# Nanobody mutations at an interface with nascent polypeptide-associated complex protein

Target, nascent polypeptide-associated complex protein: MFGGGGMNPRKMQQMMEQMGIDVDELDATEVVISLDDGTEVVFSDPDVTKMDARGQETYQVLGDPVERDAADAIEAAPADDSDDTDDDDAIPQGDVDIVVQRASVPEDEAREALEAADGDLAAAIDHVDE

Starting nanobody (both chains are numbered sequentially): QVQLQESGGGLVQAGGSLRLSCAASGRTDSLMLLGWFRQAPGKEREFVAAVLLVLDRLYYADSVKGRFTISRDNAKNTVFLQMNSLKPEDTAVYYCAGVEVPTRRKRLQWTDYWGKGTQVTVSS

Co-folded model of the target and the binder:
């Protein structure tokens, strides 16, 4: 009967337990693998399964990863830290850092440019990058 | 979708040897276990041997330890069962079976695949 069909799920679980195999799903939002050449392999919203076989742990990560340079990751993903500031006019530090990096200007000058451009990052960069 | 195909069954006298093979095809990257079960007439299917693929860890039923050896080729899509010192009680249909790594889409339920089986008959 089961030669063409599946095995009873309860019996399958019992067999895995007898083999000492324990499997668990991890609710990961991201997996980052940092390589020794300075690149990162990044999985967004992956399926992560942890397997423990008598004390030896493995993790399977399924998804569509992208590669990025670790230096670019710091530059490309400044935290958009919009945490609970009481000031609606507050300019995000991430935007200031982008202007500093892109236009090679001090932070004070970058902040002034963003204020003059009403927080428009592209306009602030153009304004400073004479 | 994984497809499993067994070969190597047959008739052999007690004390003899047979080698079964199971070729896996399709989306085999999702398999965590690949191995063998058997079912004798009038009996429930029983586990024989398996490889935990990610760790190359081998598992054997007590009834076959020391007589059967599971192995796989370098491509890791084929497993073999070397059956030595065969006994009449080893007579059964031998099934290749594969088990997938559970995922959240499958709610951590086991997904298993089975071949059609190959007959092994050991005469006295």
């Amino acid at each position: 009967m089961f030669g063409g069909g599946g095995m009873n799920p309860r019996k399958m679980q019992q067999m895995m337990e007898q083999m000492g195999i324990d499997v668990d799903e991890l609710d990961a939002t991201e997996v980052v693998i940092s390589l020794d050449d300075g690149t990162e392999v990044v999985f967004s919203d992956p399926d992560v399964t942890k397997m423990d076989a008598r004390g030896q742990e493995t993790y399977q990560v399924l998804g569509d990863p992208v590669e990025r340079d670790a230096a670019d990751a710091i530059e490309a993903a400044p935290a958009d830290d919009s945490d609970d500031t009481d000031d609606d006019d507050a300019i995000p530090q991430g935007d200031v850092d982008i202007v500093v990096q892109r236009a090679s200007v001090p932070e004070d000058e970058a902040r002034e440019a963003l204020e003059a451009a009403d927080g428009d990052l592209a306009a602030a960069i153009d304004h400073v990058d004479e | 979708q994984v497809q499993l195909q067994e070969s190597g069954g047959g008739l052999v006298q007690a004390g003899g040897s047979l080698r079964l093979s199971c070729a896996a095809s399709g989306r085999t990257d999702s398999l965590m276990l690949l191995g063998w079960f058997r079912q004798a007439p009038g009996k429930e299917r029983e586990f024989v041997a398996a490889v935990l693929l990610v760790l190359d860890r081998l598992y054997y039923a007590d009834s076959v330890k020391g007589r059967f050896t599971i192995s796989r080729d370098n491509a890791k899509n084929t497993v073999f069962l070397q059956m030595n010192s065969l006994k009449p009680e080893d007579t059964a249909v031998y099934y290749c079976a594969g088990v997938e790594v559970p995922t959240r889409r499958k709610r951590l339920q086991w997904t298993d695949y089975w071949g059609k089986g190959t007959q092994v008959t050991v005469s006295s």

All structures and effects on binding described here were computed, and none was measured.

## CDR3 and its neighbours

The first trial introduced A50V+V99F into the starting nanobody, the initial reference, and gave a predicted loss. Binder A50 in CDR2 had no stable target contact, whereas V99 in CDR3 lay against M12 and M16 of the target helix. The variant could not be placed reliably on the target. Phenylalanine may have been too bulky beside these methionines, although A50V could equally have been responsible.

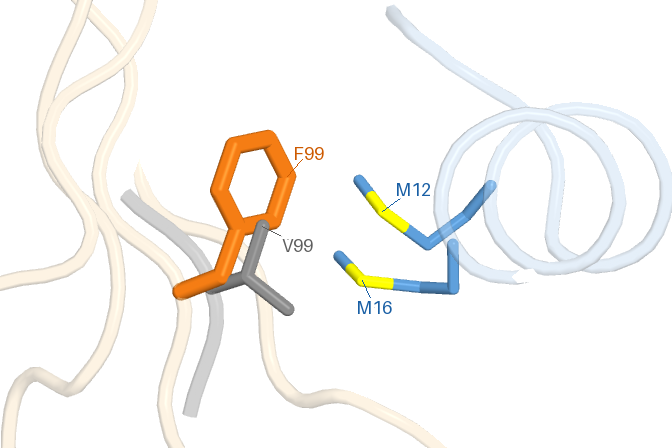
V99F is shown beside target M12 and M16, with the old side chain in gray, the new one in orange and target residues in blue. Here and below, any dashes link polar atoms that lie close in one sampled model; a bond that most other predictions lack is treated as absent in the text.

In trial 2, P102W+L108R was predicted to be strongly deleterious. In the reference CDR3, P102 touched target V23 and made a backbone hydrogen bond to T49, while L108 rested against target E25. An arginine might have been expected to suit that glutamate, but no dependable complex emerged in which to examine either new side chain.

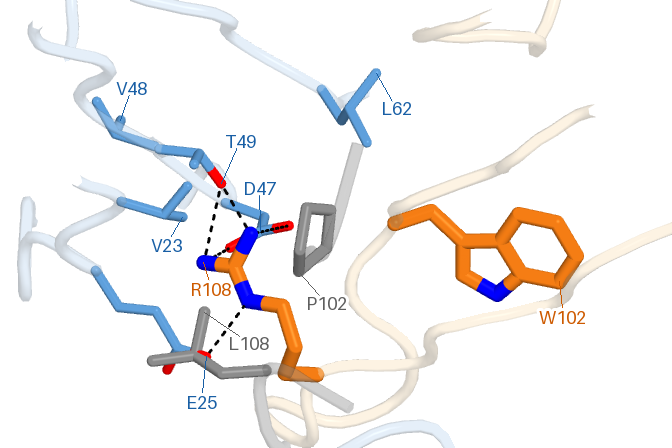
L108R and P102W are shown with target V23, E25, D47, V48, T49 and L62.

Trial 3 tested L33Q+P102F, which was far inferior by the score. Binder L33 in CDR1 had supplied a nonpolar partner for target M16. Glutamine made that position polar, while phenylalanine replaced a compact proline beside the target's strands. The binding geometry became uncertain, and the two effects could not be separated.

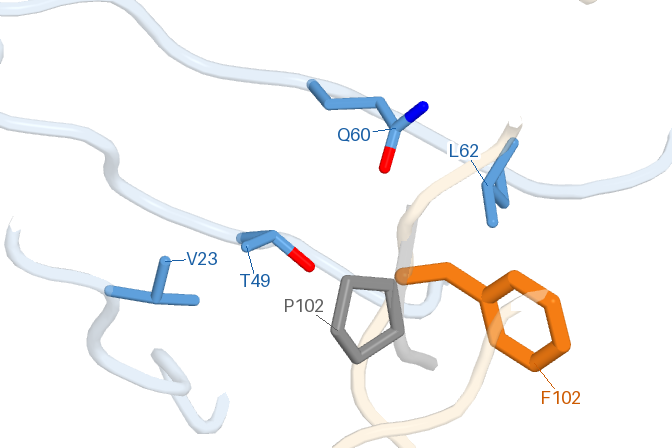
P102F is shown with target V23, T49, Q60 and L62.

L33V+W110Y, in trial 4, was predicted to impair binding. Besides shortening the binder's contact with target M16, it replaced a CDR3 tryptophan that spanned target M12, M16 and V23 and hydrogen-bonded to Q13. Two smaller side chains may have covered this nonpolar patch less well, but the model was too uncertain to show it.

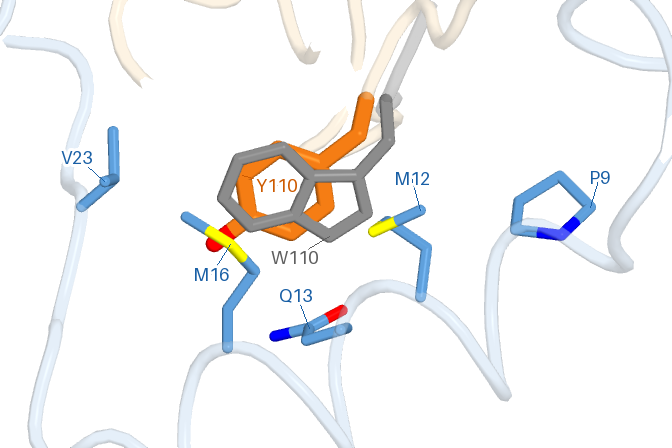
W110Y is shown with target P9, M12, Q13, M16 and V23.

A large predicted loss followed L33D+P102A in trial 5. Aspartate put a charge where the binder had met target M16, which is generally costly against a nonpolar surface, and alanine removed the proline's constraint on CDR3. No reliable arrangement was found. All three trials that altered L33 had lost ground, though each included a second mutation.

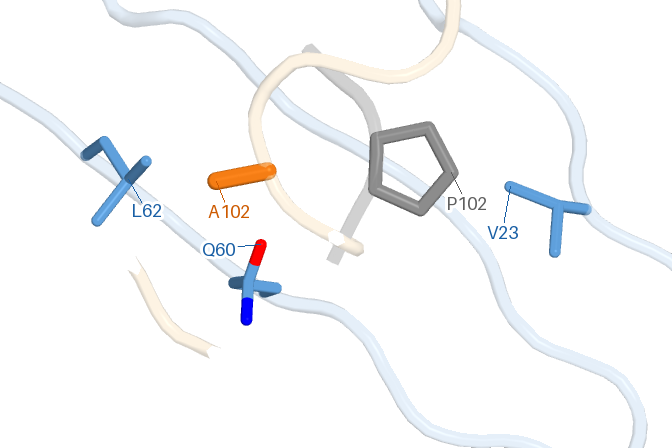
P102A is shown with target V23, Q60 and L62.

Trial 6 combined M32H+W110I and was predicted to impair binding severely. Binder M32 in CDR1 had only grazed target M16, I21, V23 and M51, all nonpolar and unlikely partners for the more polar histidine. Isoleucine at binder position 110 gave up both the tryptophan's breadth and its ability to hydrogen-bond to target Q13. Without a trustworthy complex, neither change could be singled out.

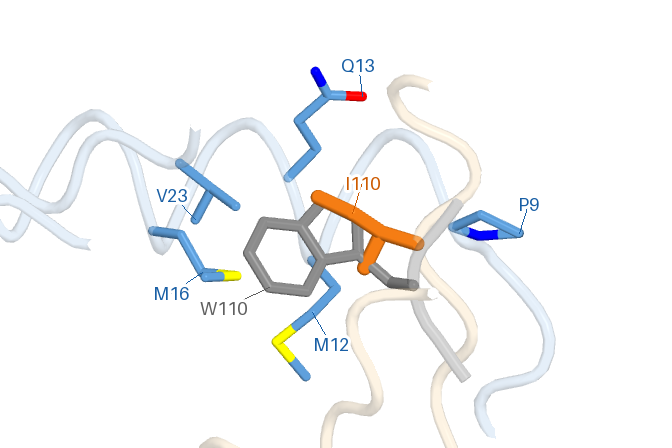
W110I is shown with target P9, M12, Q13, M16 and V23.

## CDR2 and the flanks of CDR3

In trial 7, R57H+R104L+W110I gave a predicted gain and became the reference. In CDR2, H57 kept the arginine's contact with target A53 and its hydrogen bond to Q56, lost the bond to the A53 backbone, and added contact with R54. Removing a positive charge beside that target arginine may have helped. Binder L104 gave up salt bridges to target D45 and D47 and only brushed D47 and L62, while I110 lay along the target helix at P9, M12 and Q13.

The surroundings shifted too. Binder M32 gained contact with target M51, L33 with I21, and L58 formed a backbone hydrogen bond to R54. Binder V99 lost target M16, and P102 lost V23 and its bond to T49. No single mutation could be credited, but W110I was evidently acceptable in this setting, which cast suspicion on M32H in trial 6.

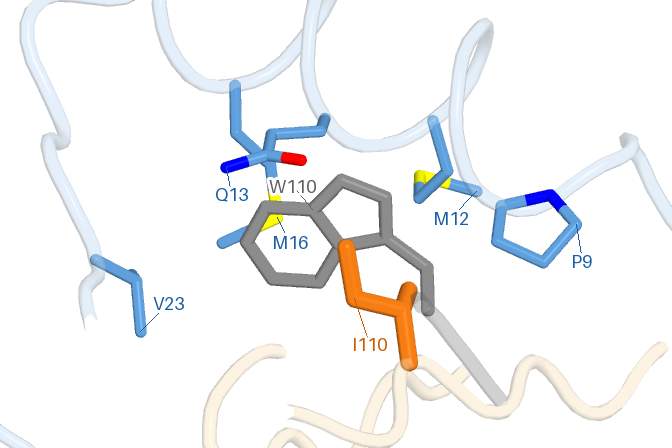
W110I is shown beside target P9, M12, Q13, M16 and V23.

Y59T, tested alone in trial 8, was predicted to be strongly deleterious. This CDR2 tyrosine had touched target M19, I21 and R54, linking the helix to neighbouring loop residues. The threonine variant had no well-defined position on the target, plausibly because so short a side chain could not span that surface.

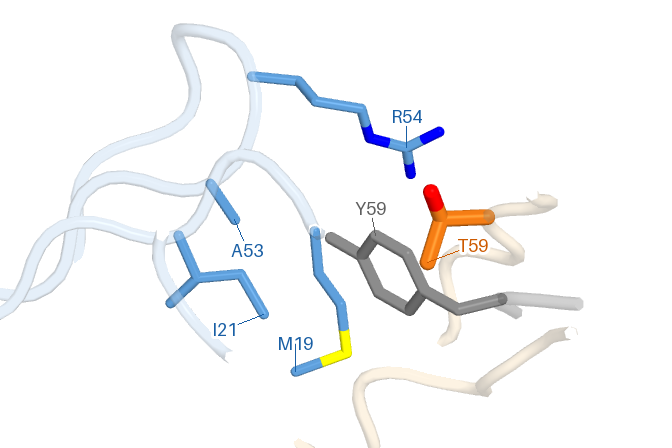
Y59T is shown with target M19, I21, A53 and R54.

Trial 9 introduced H57Y+V99I, which was superior by the score and was carried forward as the reference. Binder Y57 lay against target A53, R54 and Q56, exchanging the histidine's hydrogen bond to Q56 for side-chain packing. I99 touched target M12, as valine had, and binder L52 lost contact with target I21. A broader ring or a slightly larger aliphatic group could each have improved the fit.

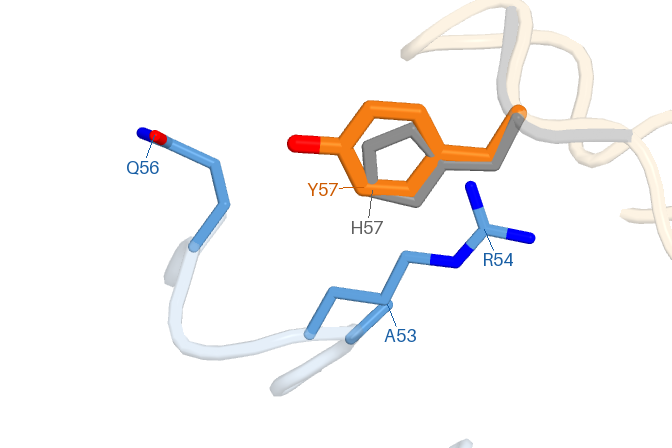
H57Y is shown with target A53, R54 and Q56.

For L55G+R105K+I110L in trial 10, the predicted loss was large. Glycine removed a CDR2 side chain that had covered target M51, Q56 and T58. Binder R105 had bonded to target D47 through its backbone, which lysine could in principle preserve, and I110L reshaped the contact with the target helix. L55G was the most drastic change chemically, but the complex was too poorly defined to confirm a cause.

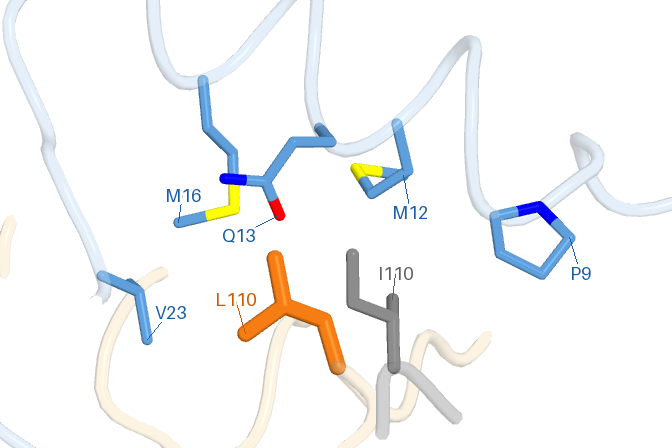
I110L is shown with target P9, M12, Q13, M16 and V23.

The single mutation Y57I, in trial 11, was inferior by the score. Isoleucine retained contact with target R54 but reached neither A53 nor Q56. Further away, binder T103 lost packing against target T49, and I110 against P9. Nonpolar character alone therefore seemed insufficient at binder position 57, where the tyrosine's reach and flat face probably mattered.

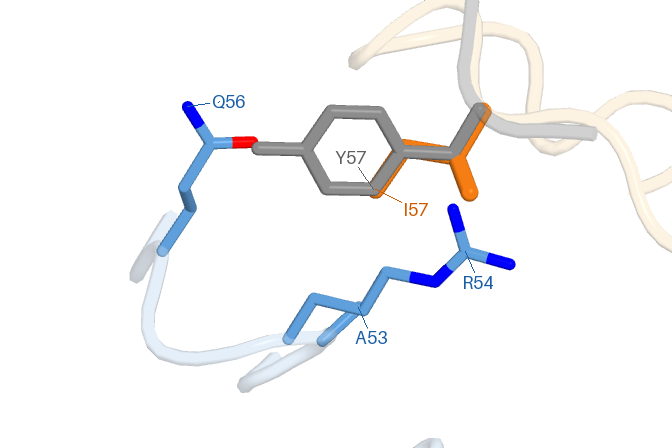
Y57I is shown with target A53, R54 and Q56.

Trial 12, L52K+L108Y, was predicted to impair binding greatly. Lysine placed a charge where binder L52 in CDR2 had met target M51. Tyrosine added a rigid ring where binder L108 had lain along V23, D24 and E25 of a target strand. Either could have disturbed the fit, and the variant could not be positioned with confidence.

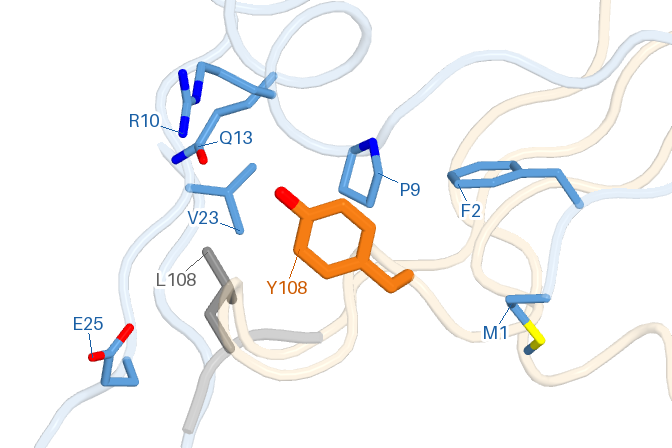
L108Y is shown with target M1, F2, P9, R10, Q13, V23 and E25, with the variant laid onto the earlier design's pose.

## CDR3 and CDR2 along the target's strands

L104A, in trial 13, was predicted to be neutral, and the reference was kept. Where leucine had only skimmed target D47 and L62, alanine touched E25 and made a backbone hydrogen bond to D47. Binder R45, V101 and P102 gained contacts with target M7, Q60 and V23, respectively, while binder L33 and V101 lost M16 and L55 lost M51. These exchanges apparently balanced, suggesting that the leucine side chain contributed little.

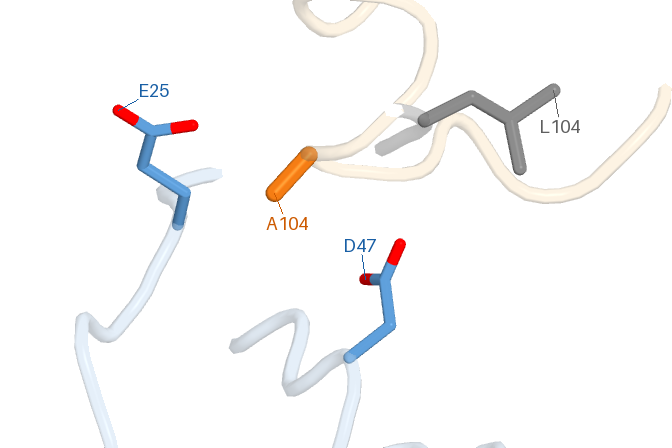
L104A is shown with target E25 and D47, with the old binder laid onto the new pose.

Trial 14 paired Y57M+V101F and produced a predicted loss. Methionine reached the same target residues as tyrosine, A53, R54 and Q56. In CDR3, however, F101 met target Q60 instead of the nonpolar M16 and V23 that valine had touched. Binder T103 lost packing against target E25 and D47, and L55 against M51, although binder R45 and P102 gained M7 and V23. The phenylalanine may have displaced the loop, but a cost from losing the tyrosine ring could not be excluded.

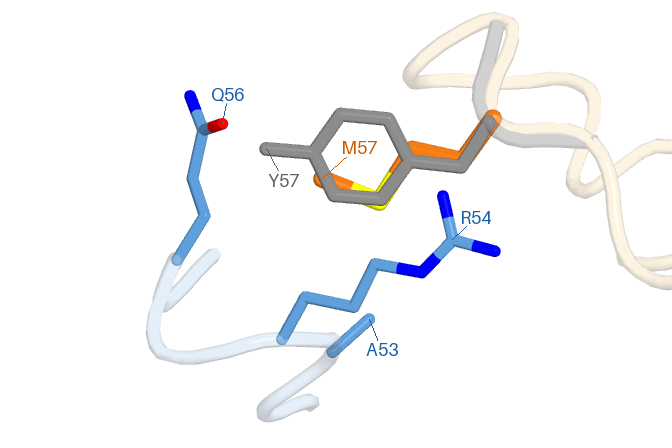
Y57M is shown with target A53, R54 and Q56.

In trial 15, P102V was predicted to improve binding, and the variant became the reference. The binder's proline had been only marginally in contact with target T49, Q60 and L62, whereas valine settled against L62. This nonpolar pairing seemed to outweigh the contacts lost by binder M32, T103 and I110 with target M16, T49 and P9, respectively. Valine may have had a suitable intermediate size, although tryptophan, phenylalanine and alanine had been tested only with other mutations and in the starting design.

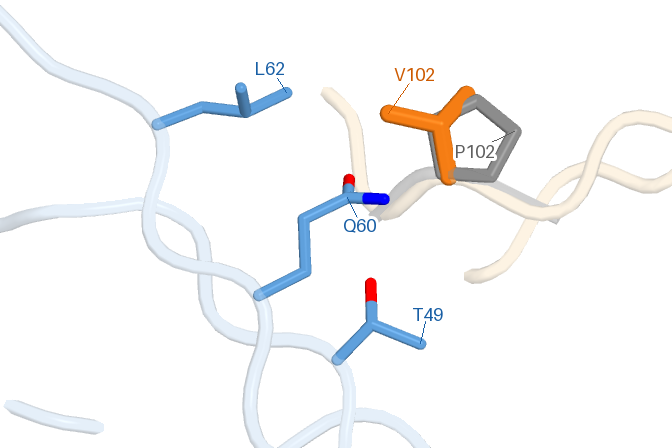
P102V is shown with target T49, Q60 and L62.

L52I, in trial 16, was predicted to be deleterious. Isoleucine kept the contact with target M51 and added I21, and binder I99 gained target M16. At the same time, binder L33 lost both M16 and I21. Branching closer to the backbone may have shifted the neighbouring CDR1 leucine away from its partners, so that the new contacts came at a price.

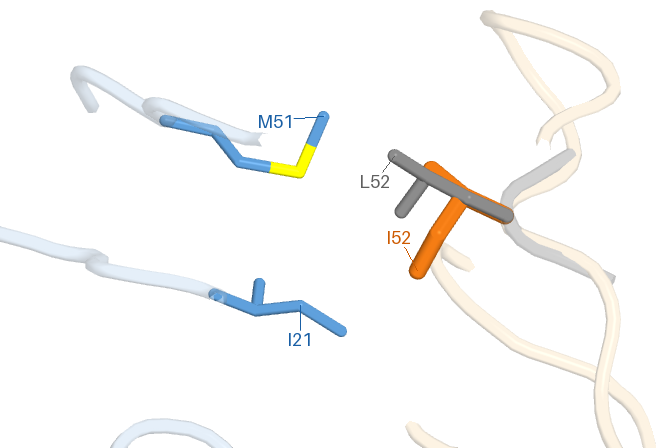
L52I is shown with target I21 and M51, with the old binder laid onto the new pose.

Trial 17 examined Y59S+L108R, which was far inferior by the score. Serine made only glancing contact with target Q18 and M19, in place of the tyrosine's coverage of M19, I21 and R54. Arginine hardly engaged target V23, D24 and E25, forming no salt bridge despite the two acids. Binder L52 gained target I21, but M32 lost V23, Y57 lost Q56, and L58 lost its backbone bond to R54. The result echoed Y59T, leaving the share of L108R unclear.

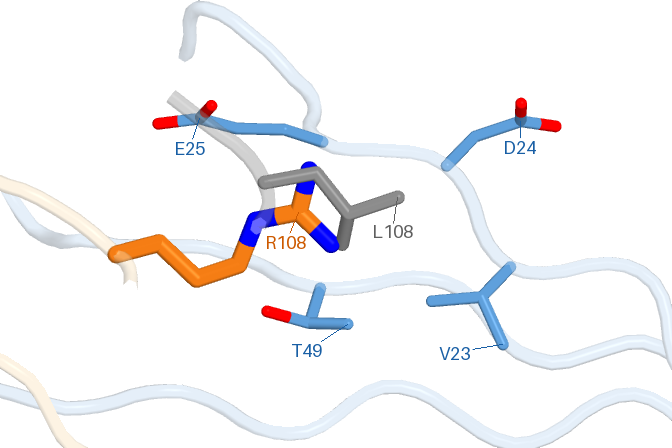
L108R is shown with target V23, D24, E25 and T49, with the old binder laid onto the new pose.

In trial 18, L52W+V101T was predicted to impair binding. Tryptophan extended from target M51 to I21 and A53, while the more polar threonine kept V23 but lost M16. Binder L33, V54 and I99 gained target M19, T58 and M16, respectively. Yet binder M32 lost target V23, and L33 lost M16 and I21, as it had with L52I. Disturbed CDR1 packing was a plausible shared cause, though V101T may also have contributed.

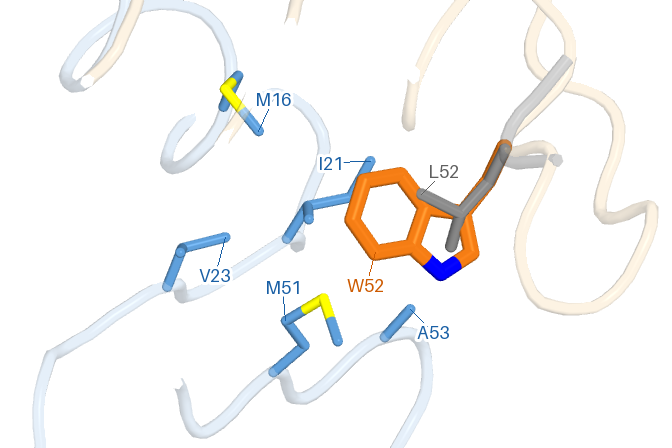
L52W is shown with target M16, I21, V23, M51 and A53.

## The interface as a whole

The best design was the reference from trial 15, carrying R57Y+V99I+P102V+R104L+W110I relative to the start. Its predicted gain over the starting nanobody was large, and its interface was modelled with moderate confidence.

Final nanobody: QVQLQESGGGLVQAGGSLRLSCAASGRTDSLMLLGWFRQAPGKEREFVAAVLLVLDYLYYADSVKGRFTISRDNAKNTVFLQMNSLKPEDTAVYYCAGIEVVTLRKRLQITDYWGKGTQVTVSS

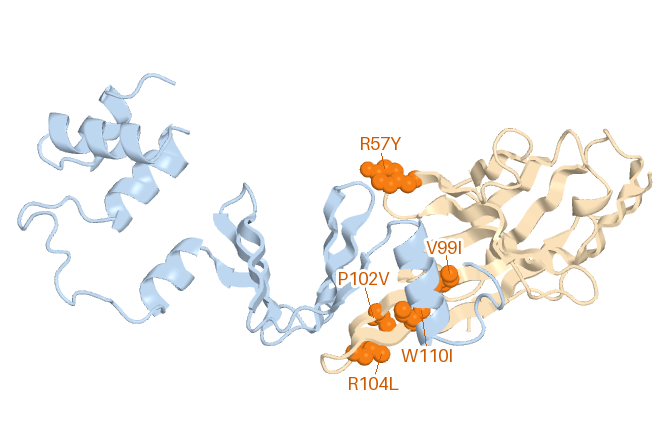
The final complex is shown with the target in pale blue, the binder in pale orange and the side chains that differ from the start as orange spheres.

The predictions favored nonpolar coverage of the target's methionine-rich helix and nearby I21, V23 and M51. Binder M32, L33, L52, L55, I99, V101 and I110 supplied it, with framework F37 and F47 against target M15 and M19. In CDR2, the favored side chains were leucine at 52 and tyrosines at 57 and 59, the rings both contacting target R54.

Along the target's strands, the predictions favored binder V102 against L62 and retained L108 against V23 to E25, while position 104 accepted leucine or alanine. Polar anchoring came from binder T103, hydrogen-bonded to target V48 and T49, from the backbones of R105 and K106 bonded to D47, and from a salt bridge between K106 and target D45. T103 and K106 were never mutated, so their importance remained untested.

The clearest changes to avoid, by these predictions, were shortening binder Y59 and placing isoleucine at 52 or 57. With less certainty, because they came in combinations, the predictions also disfavored polar or charged residues at binder positions 32, 33 and 52, glycine at 55, aromatic bulk at 52, 99, 101, 102 and 108, and arginine at 108, despite the acidic target residues beside it.